Mutations in a nanobody directed at a gp18 domain protein

The target was the cyanophage baseplate Pam3 plug gp18 domain-containing protein from Bacillales.

Target sequence: MTEEYIDIDKNEIPYSFEIELAGEVFEFEVNYNQAHDFFTLDLFKNGGALVVGEKLILNRPLFRNRIDIQLPKVQIIPLDRANSATRITYENLNETVFLYVGEPDE

Starting nanobody, numbered sequentially along the chain: QVQLQESGGGLVQPGGSLRLSCAASGYTISDYAMNWVRQAPGEGREWVSGIGRYFGQKYYADSVKGRFTIARDNVKNTLYLLMDSLKSDDTAVYYCARGERGTRNIDEFDYWGQGTQVTVSS

The two are predicted to dock like this:
Amino acid sequence: MTEEYIDIDKNEIPYSFEIELAGEVFEFEVNYNQAHDFFTLDLFKNGGALVVGEKLILNRPLFRNRIDIQLPKVQIIPLDRANSATRITYENLNETVFLYVGEPDE
Amino acid sequence: QVQLQESGGGLVQPGGSLRLSCAASGYTISDYAMNWVRQAPGEGREWVSGIGRYFGQKYYADSVKGRFTIARDNVKNTLYLLMDSLKSDDTAVYYCARGERGTRNIDEFDYWGQGTQVTVSS
């Protein structure tokens, strides 16, 4: 099982980064809602927003049910391989819950 | 033993280019976040650019975005900083530094190179 995942520097949120996924360049902006203890991602391509406020939910692939062909052609999904977490929290993100990247489901 | 060795610095005119290298030994460079940090004379350290482990997420300070490119070569175990359109404000000693998982936060970097001098003057 691949252990490759996108690192989130939660002590520096909000911040953005460039990433190459399946040969295409994207920009993510990471945000954290302290009042309700959850994280969101905004996705950009070529300076334009494709998705704003995508909430990170344990076991739920990002950007699902989207027809937009500009979205990344990979699956990105937050998982806890140890199966101990019930949700993503500030404490467990990038410690035991990670944003794994894999091939799309087709 | 973890070691980082920078090279490629020098004297260059404004508008010129340089390529900095940081050879890593004692570990696999793609398993860690890697960073470039610079320090101008009489100034504090300034984070310049970072590259994340695994997927190589690239980060740039606003002052260098569009002019600098960070890259790594996993076969040579080497980090690079390609600097284009250099300005006098880019004059500094440039260090490579290793973060366990993070970029940007200079105080959390655990290994540093010796630094290489970049001087931009007409």

All structures and binding outcomes below were computed rather than measured.

1. Tyr54→Gly and Arg101→Thr replaced a CDR2 ring lying against target Glu4 and a CDR3 arginine bonded to target Glu95 and the Asn94 backbone. Predicted affinity stood about level with that of the starting design, which remained the incumbent. Neither new residue made steady contact, while binder Phe55 reached target Leu21, so the lost interactions appeared dispensable or compensated.

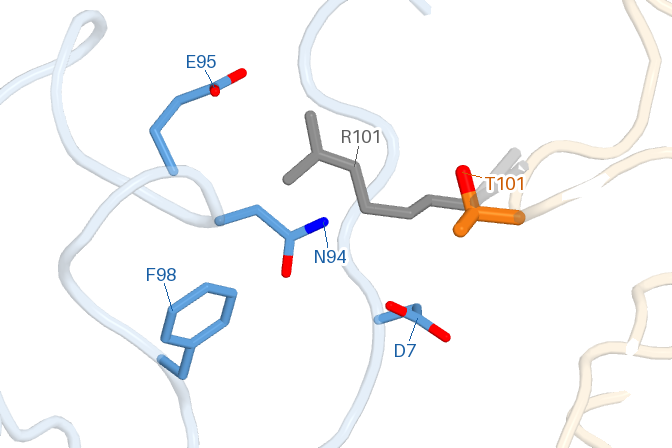
Arg101→Thr, with the old side chain in gray, the new in orange, and target Asp7, Asn94, Glu95 and Phe98 in blue. Dashes in these pictures mark polar contacts in a single prediction; a bond that most other predictions lack is treated as absent in the text.

2. Phe55→Leu and Gly102→Thr altered a CDR2 residue resting on target Glu4, Tyr5, Ile19 and Val101, and a CDR3 glycine without a steady partner. The pair made the nanobody a stronger predicted binder and was carried forward. Leu55 kept those contacts and added Ile6, while Thr102 hydrogen-bonded to target Asp7 through backbone and side chain; binder Arg104 left target Tyr15. Either a better nonpolar fit or the new bonds could have been responsible.

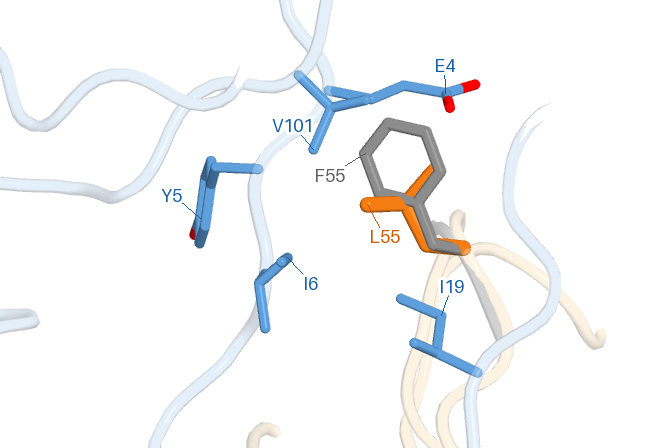
Phe55→Leu with target Glu4, Tyr5, Ile6, Ile19 and Val101.

3. Arg53→Met and Lys58→Asn changed CDR2, where Arg53 had bonded to target Tyr5 and Asp7, and Lys58 had paired backbones with target Glu18. They left the modelled hold far looser than the incumbent's. No reliable pose emerged. Losing the Asp7 salt bridge may have contributed, but the two effects could not be separated.

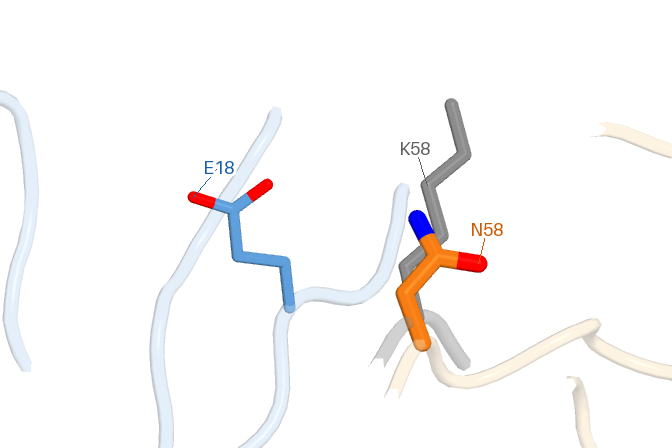
Lys58→Asn with target Glu18.

4. Arg101→Glu reversed the charge of a CDR3 residue salt-bridged to target Glu95. Introducing it sharply lowered predicted affinity, and the binder could not be placed with confidence. Because neutral threonine had been tolerated in mutant 1, repulsion from this acidic surface was a likelier cause than the missing bridge alone.

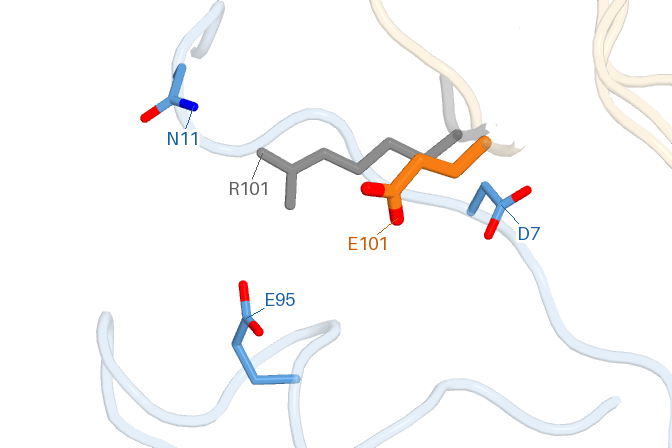
Arg101→Glu with target Asp7, Asn11 and Glu95.

5. Gln57→Asn was combined with Thr103→Lys. In CDR2, Gln57 had hydrogen-bonded to the target's Asp7 backbone and lain against Phe17 and Ile19; in CDR3, Thr103 had only grazed target Asp9. The computed result was a loss. The pose was uncertain, though the shorter amide may have been unable to reach Asp7.

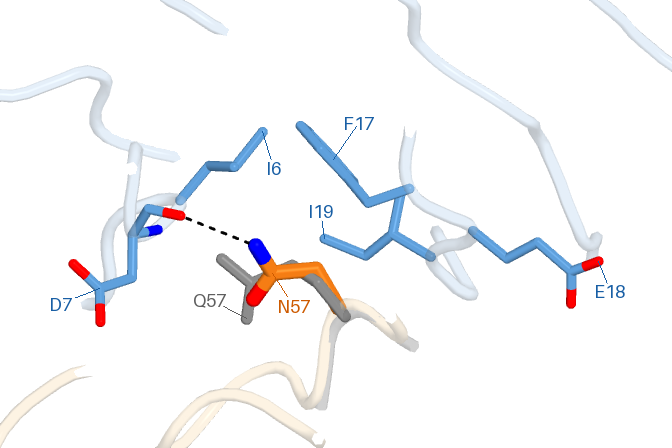
Gln57→Asn with target Asp7, Phe17 and Ile19.

6. Leu55→Arg put a charge where leucine had touched target Glu4, Tyr5, Ile6, Ile19 and Val101. Expected affinity fell below the incumbent's. No dependable structure resulted, but this largely nonpolar patch probably accommodated a charged group poorly, despite the nearby glutamate.

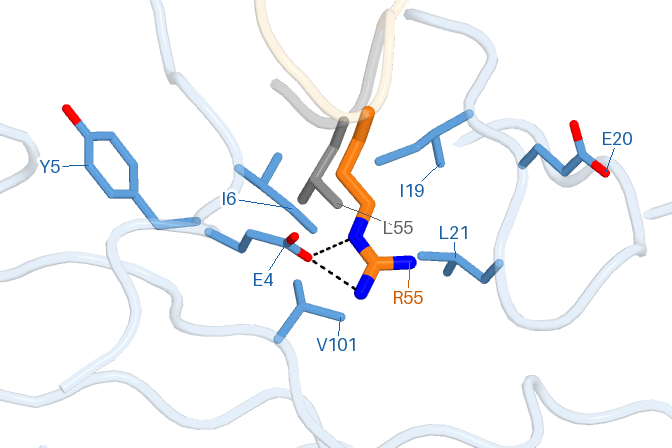
Leu55→Arg with target Glu4, Ile6, Ile19 and Val101.

7. Gln57→Phe and Lys58→Arg replaced neighbours bonded to the target backbone at Asp7 and Glu18, respectively. The mutant was predicted to be a much weaker binder. Its contacts could not be assigned. Phenylalanine, lacking glutamine's hydrogen-bonding amide, seemed a likelier cause than the conservative exchange beside it.

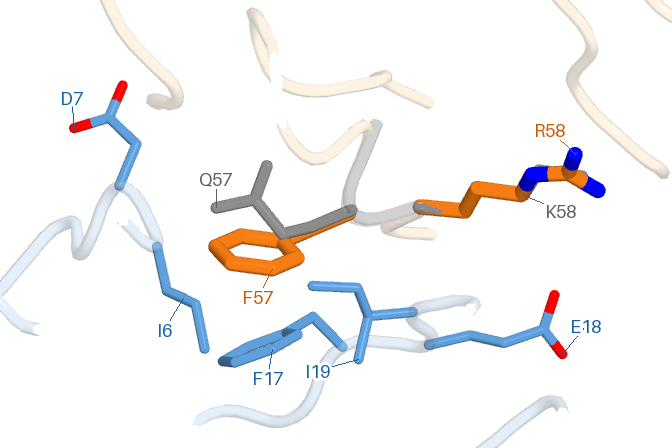
Gln57→Phe and Lys58→Arg, laid onto the earlier design's pose, with target Asp7, Phe17, Glu18 and Ile19.

8. Gly56→Asn added a side chain at a CDR2 position that had only brushed target Glu18. It left the predicted hold far tighter, and the mutant became the incumbent. Asn56 hydrogen-bonded to target Glu20, while binder Leu55 paired backbones with Glu20 and traded Glu4 and Tyr5 for Leu21. Binder Gln57 lost target Ile19. The new bonds plausibly fastened CDR2 along the target strand, extending the pairing at Glu18.

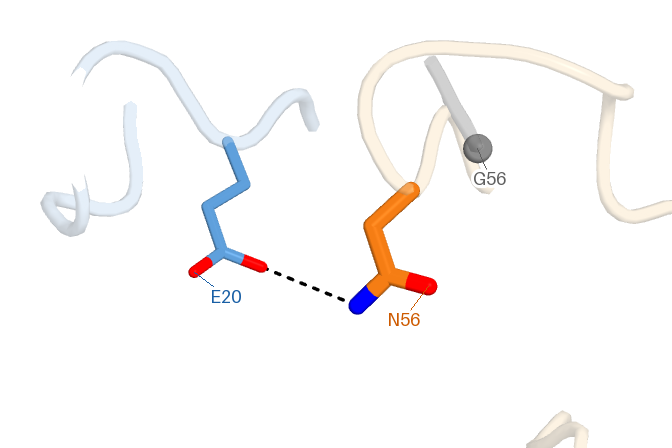
Gly56→Asn with target Glu20.

9. Asn56→His and Thr102→Arg replaced the hydrogen-bond partners of target Glu20 and Asp7, respectively. Introducing them greatly reduced computed affinity. No trustworthy pose was found; either larger side chain might have disrupted bonds suited to a compact polar residue.

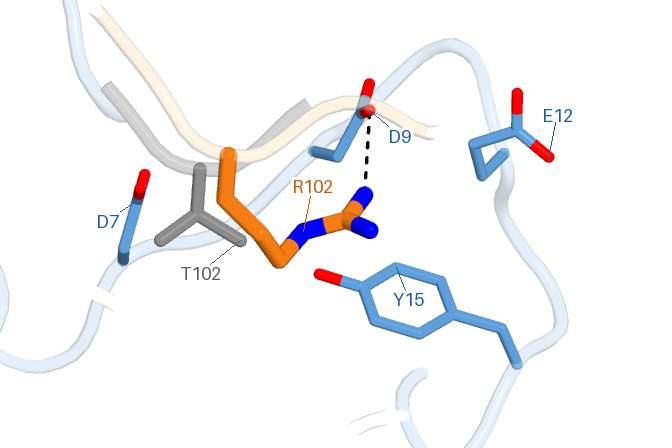
Thr102→Arg with target Asp7, Asp9, Glu12 and Tyr15.

10. Gln57→Tyr and Tyr59→Ser changed two CDR2 residues resting on target Phe17, the first also bonded to the Asp7 backbone. The prediction was a large loss. The binding geometry was unresolved, but losing that bond, thinning the cover over Phe17, or both could have accounted for it.

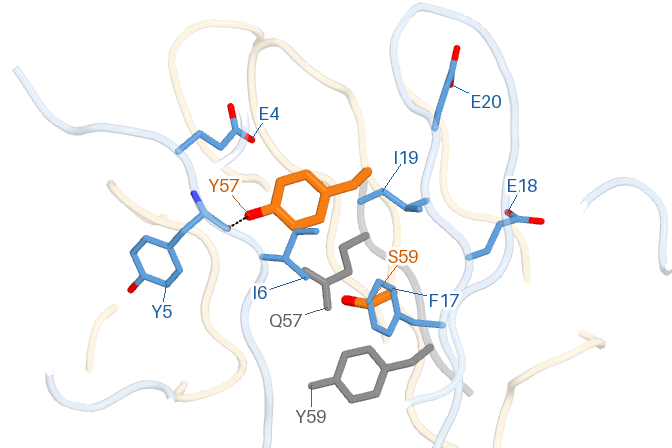
Gln57→Tyr and Tyr59→Ser with target Ile6, Phe17, Glu18 and Ile19.

11. Leu55→Tyr returned a ring to the position touching target Ile6, Ile19, Leu21 and Val101. Modelled affinity stood roughly level with that of the incumbent, which was retained. Tyr55 lost Ile6, kept the other contacts and hydrogen-bonded to target Glu4. Binder Tyr59 gained target Tyr15 and a bond to the Asp7 backbone, while binder Tyr54 lost target Tyr5. These changes apparently offset one another.

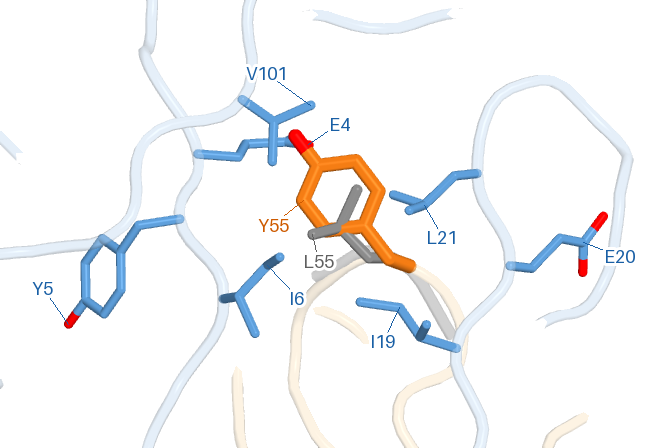
Leu55→Tyr with target Glu4, Ile6, Ile19, Leu21 and Val101.

12. Gln57→Lys and Thr102→Tyr replaced two residues that both hydrogen-bonded to target Asp7. They made the nanobody a far weaker binder in the prediction. No convincing pose remained, possibly because both loops had lost their anchor at Asp7, for which added positive charge was no substitute.

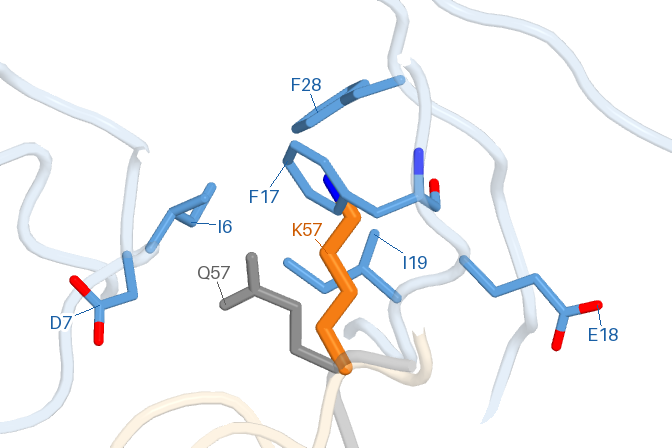
Gln57→Lys, laid onto the earlier design's pose, with target Ile6, Asp7, Phe17 and Ile19.

13. Tyr54→Arg removed a ring lying against target Glu4 and Tyr5. It left the computed hold looser than the incumbent's. Arg54 touched only Glu4, and binder Leu55 moved from target Leu21 back to Glu4 and Tyr5. Binder Asn56 and framework Lys65 lost their bonds to target Glu20 and Ser16, suggesting that the cost lay in disturbed contacts along the strand.

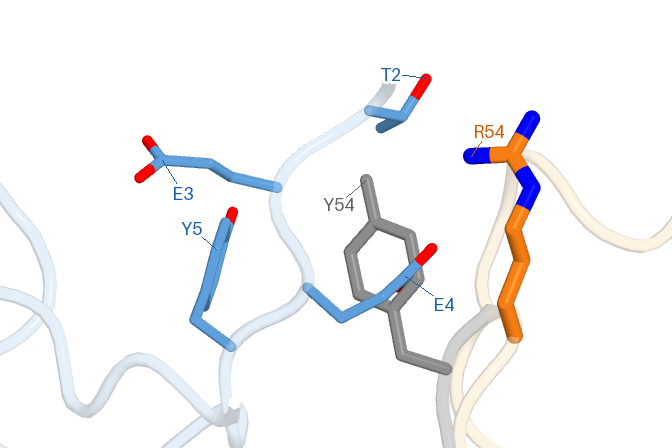
Tyr54→Arg with target Thr2, Glu3, Glu4 and Tyr5.

14. Leu55→Tyr was paired with Tyr59→Thr; the leucine had covered the patch around target Ile19, and the tyrosine had touched target Phe17. The predicted outcome was a gain, and both mutations entered the incumbent. Tyr55 again bonded to target Glu4, and Thr59 lay against target Tyr15 and Phe17. Since Tyr55 alone had been neutral, the gain probably required Thr59, whose small branched side chain may have fitted those rings better.

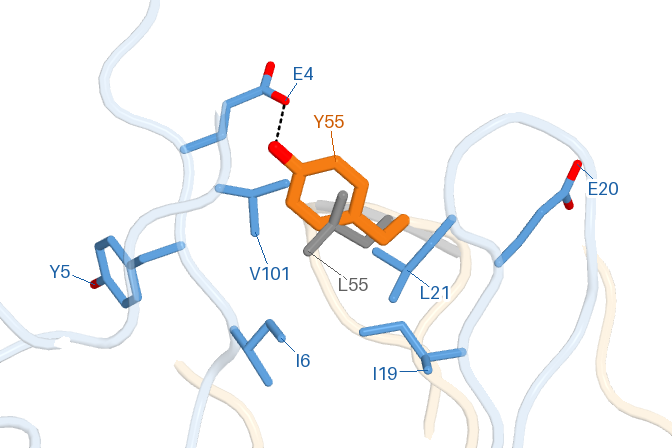
Leu55→Tyr with target Glu4, Ile19, Glu20, Leu21 and Val101.

15. Arg53→Ser shortened a residue hydrogen-bonded to target Tyr5. Introducing it lowered expected affinity. Ser53 made no lasting contact, presumably for lack of reach, and new contacts from binder Gln57 to target Ile6 and Ile19 apparently did not compensate.

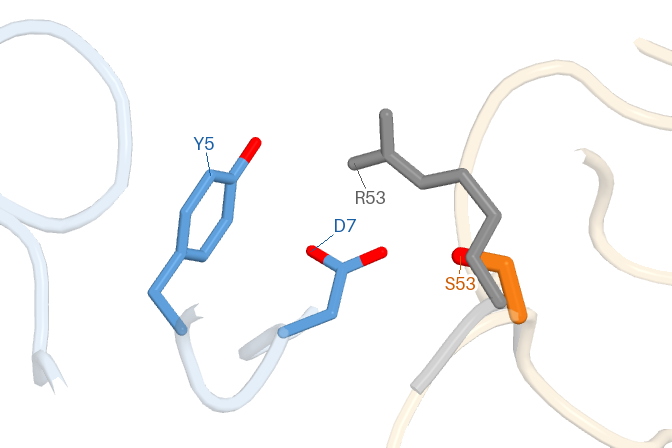
Arg53→Ser with target Tyr5 and Asp7.

16. Arg104→His altered a CDR3 residue that had salt-bridged to Glu12, in a target helix, and bonded through its backbone to target Asp9. Predicted affinity stood about level, and the incumbent was kept. His104 preserved the backbone bond and hydrogen-bonded to Glu12, while binder Arg101 bonded to the target's Asn94 backbone. A salt bridge therefore seemed optional here.

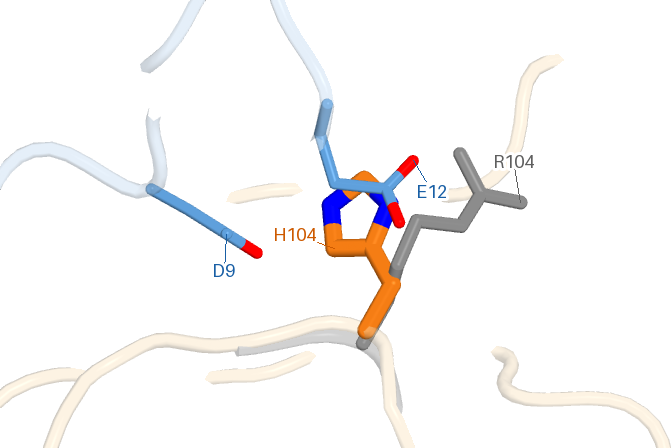
Arg104→His with target Asp9 and Glu12.

17. Gln57→Met placed a nonpolar chain of similar length where glutamine had bonded to the target's Asp7 backbone and touched Phe17. It made the nanobody a far weaker predicted binder. The pose shifted, bringing Met57 against target Glu4, Ile19 and Leu21. Binder Tyr55 paired backbones with target Ala22 instead of Glu20, and binder Arg53 exchanged target Tyr5 for Glu4. The glutamine amide had probably helped keep the loop in register.

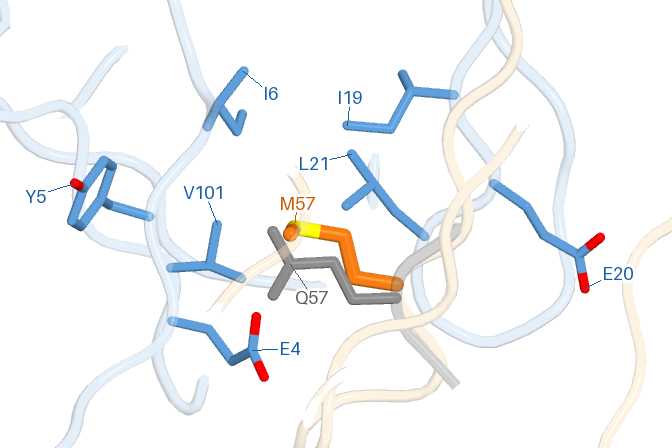
Gln57→Met, with the old binder laid onto the new pose, beside target Glu4, Ile19, Glu20 and Leu21.

The best design overall was mutant 14, carrying Phe55→Tyr, Gly56→Asn, Tyr59→Thr and Gly102→Thr. It was predicted to bind far better than the starting nanobody, and its interface was modelled with confidence.

Final sequence: QVQLQESGGGLVQPGGSLRLSCAASGYTISDYAMNWVRQAPGEGREWVSGIGRYYNQKTYADSVKGRFTIARDNVKNTLYLLMDSLKSDDTAVYYCARGERTTRNIDEFDYWGQGTQVTVSS

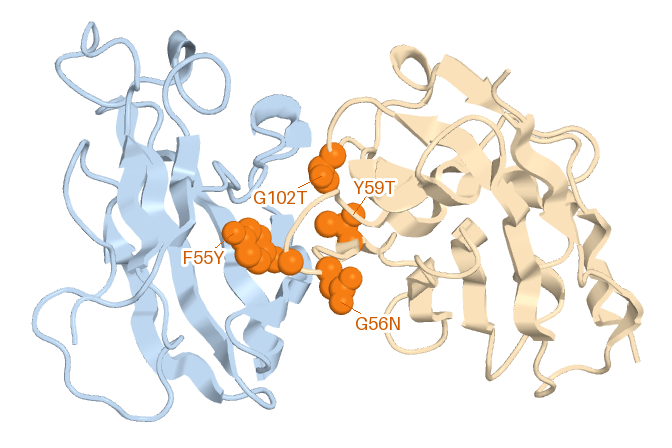
The final complex, with the target in pale blue, the binder in pale orange and side chains differing from the start as orange spheres.

The predictions favored a CDR2 laid along the target strand, with the backbones of binder residues 55 and 58 bonded to target Glu20 and Glu18. Binder position 55 suited leucine or tyrosine over target Ile19, Leu21 and Val101, and position 56 suited an asparagine bonded to target Glu20. Position 57 appeared to need glutamine to reach the target's Asp7 backbone: every mutant replacing it fared worse, although only methionine was tested alone. Arginine was preferred to serine at binder position 53, and threonine did well at 59 alongside Tyr55.

In CDR3, the predictions favored polar partners for the target's acidic residues, with binder Thr102 at Asp7, Thr103 at Asp9, and arginine or histidine at position 104 facing Glu12. They disfavored glutamate at binder position 101, arginine at 54 or 55, and the double mutants with bulky residues at 102. Despite the target's acidity, well-placed hydrogen bonds appeared to serve the binder better than added positive charge.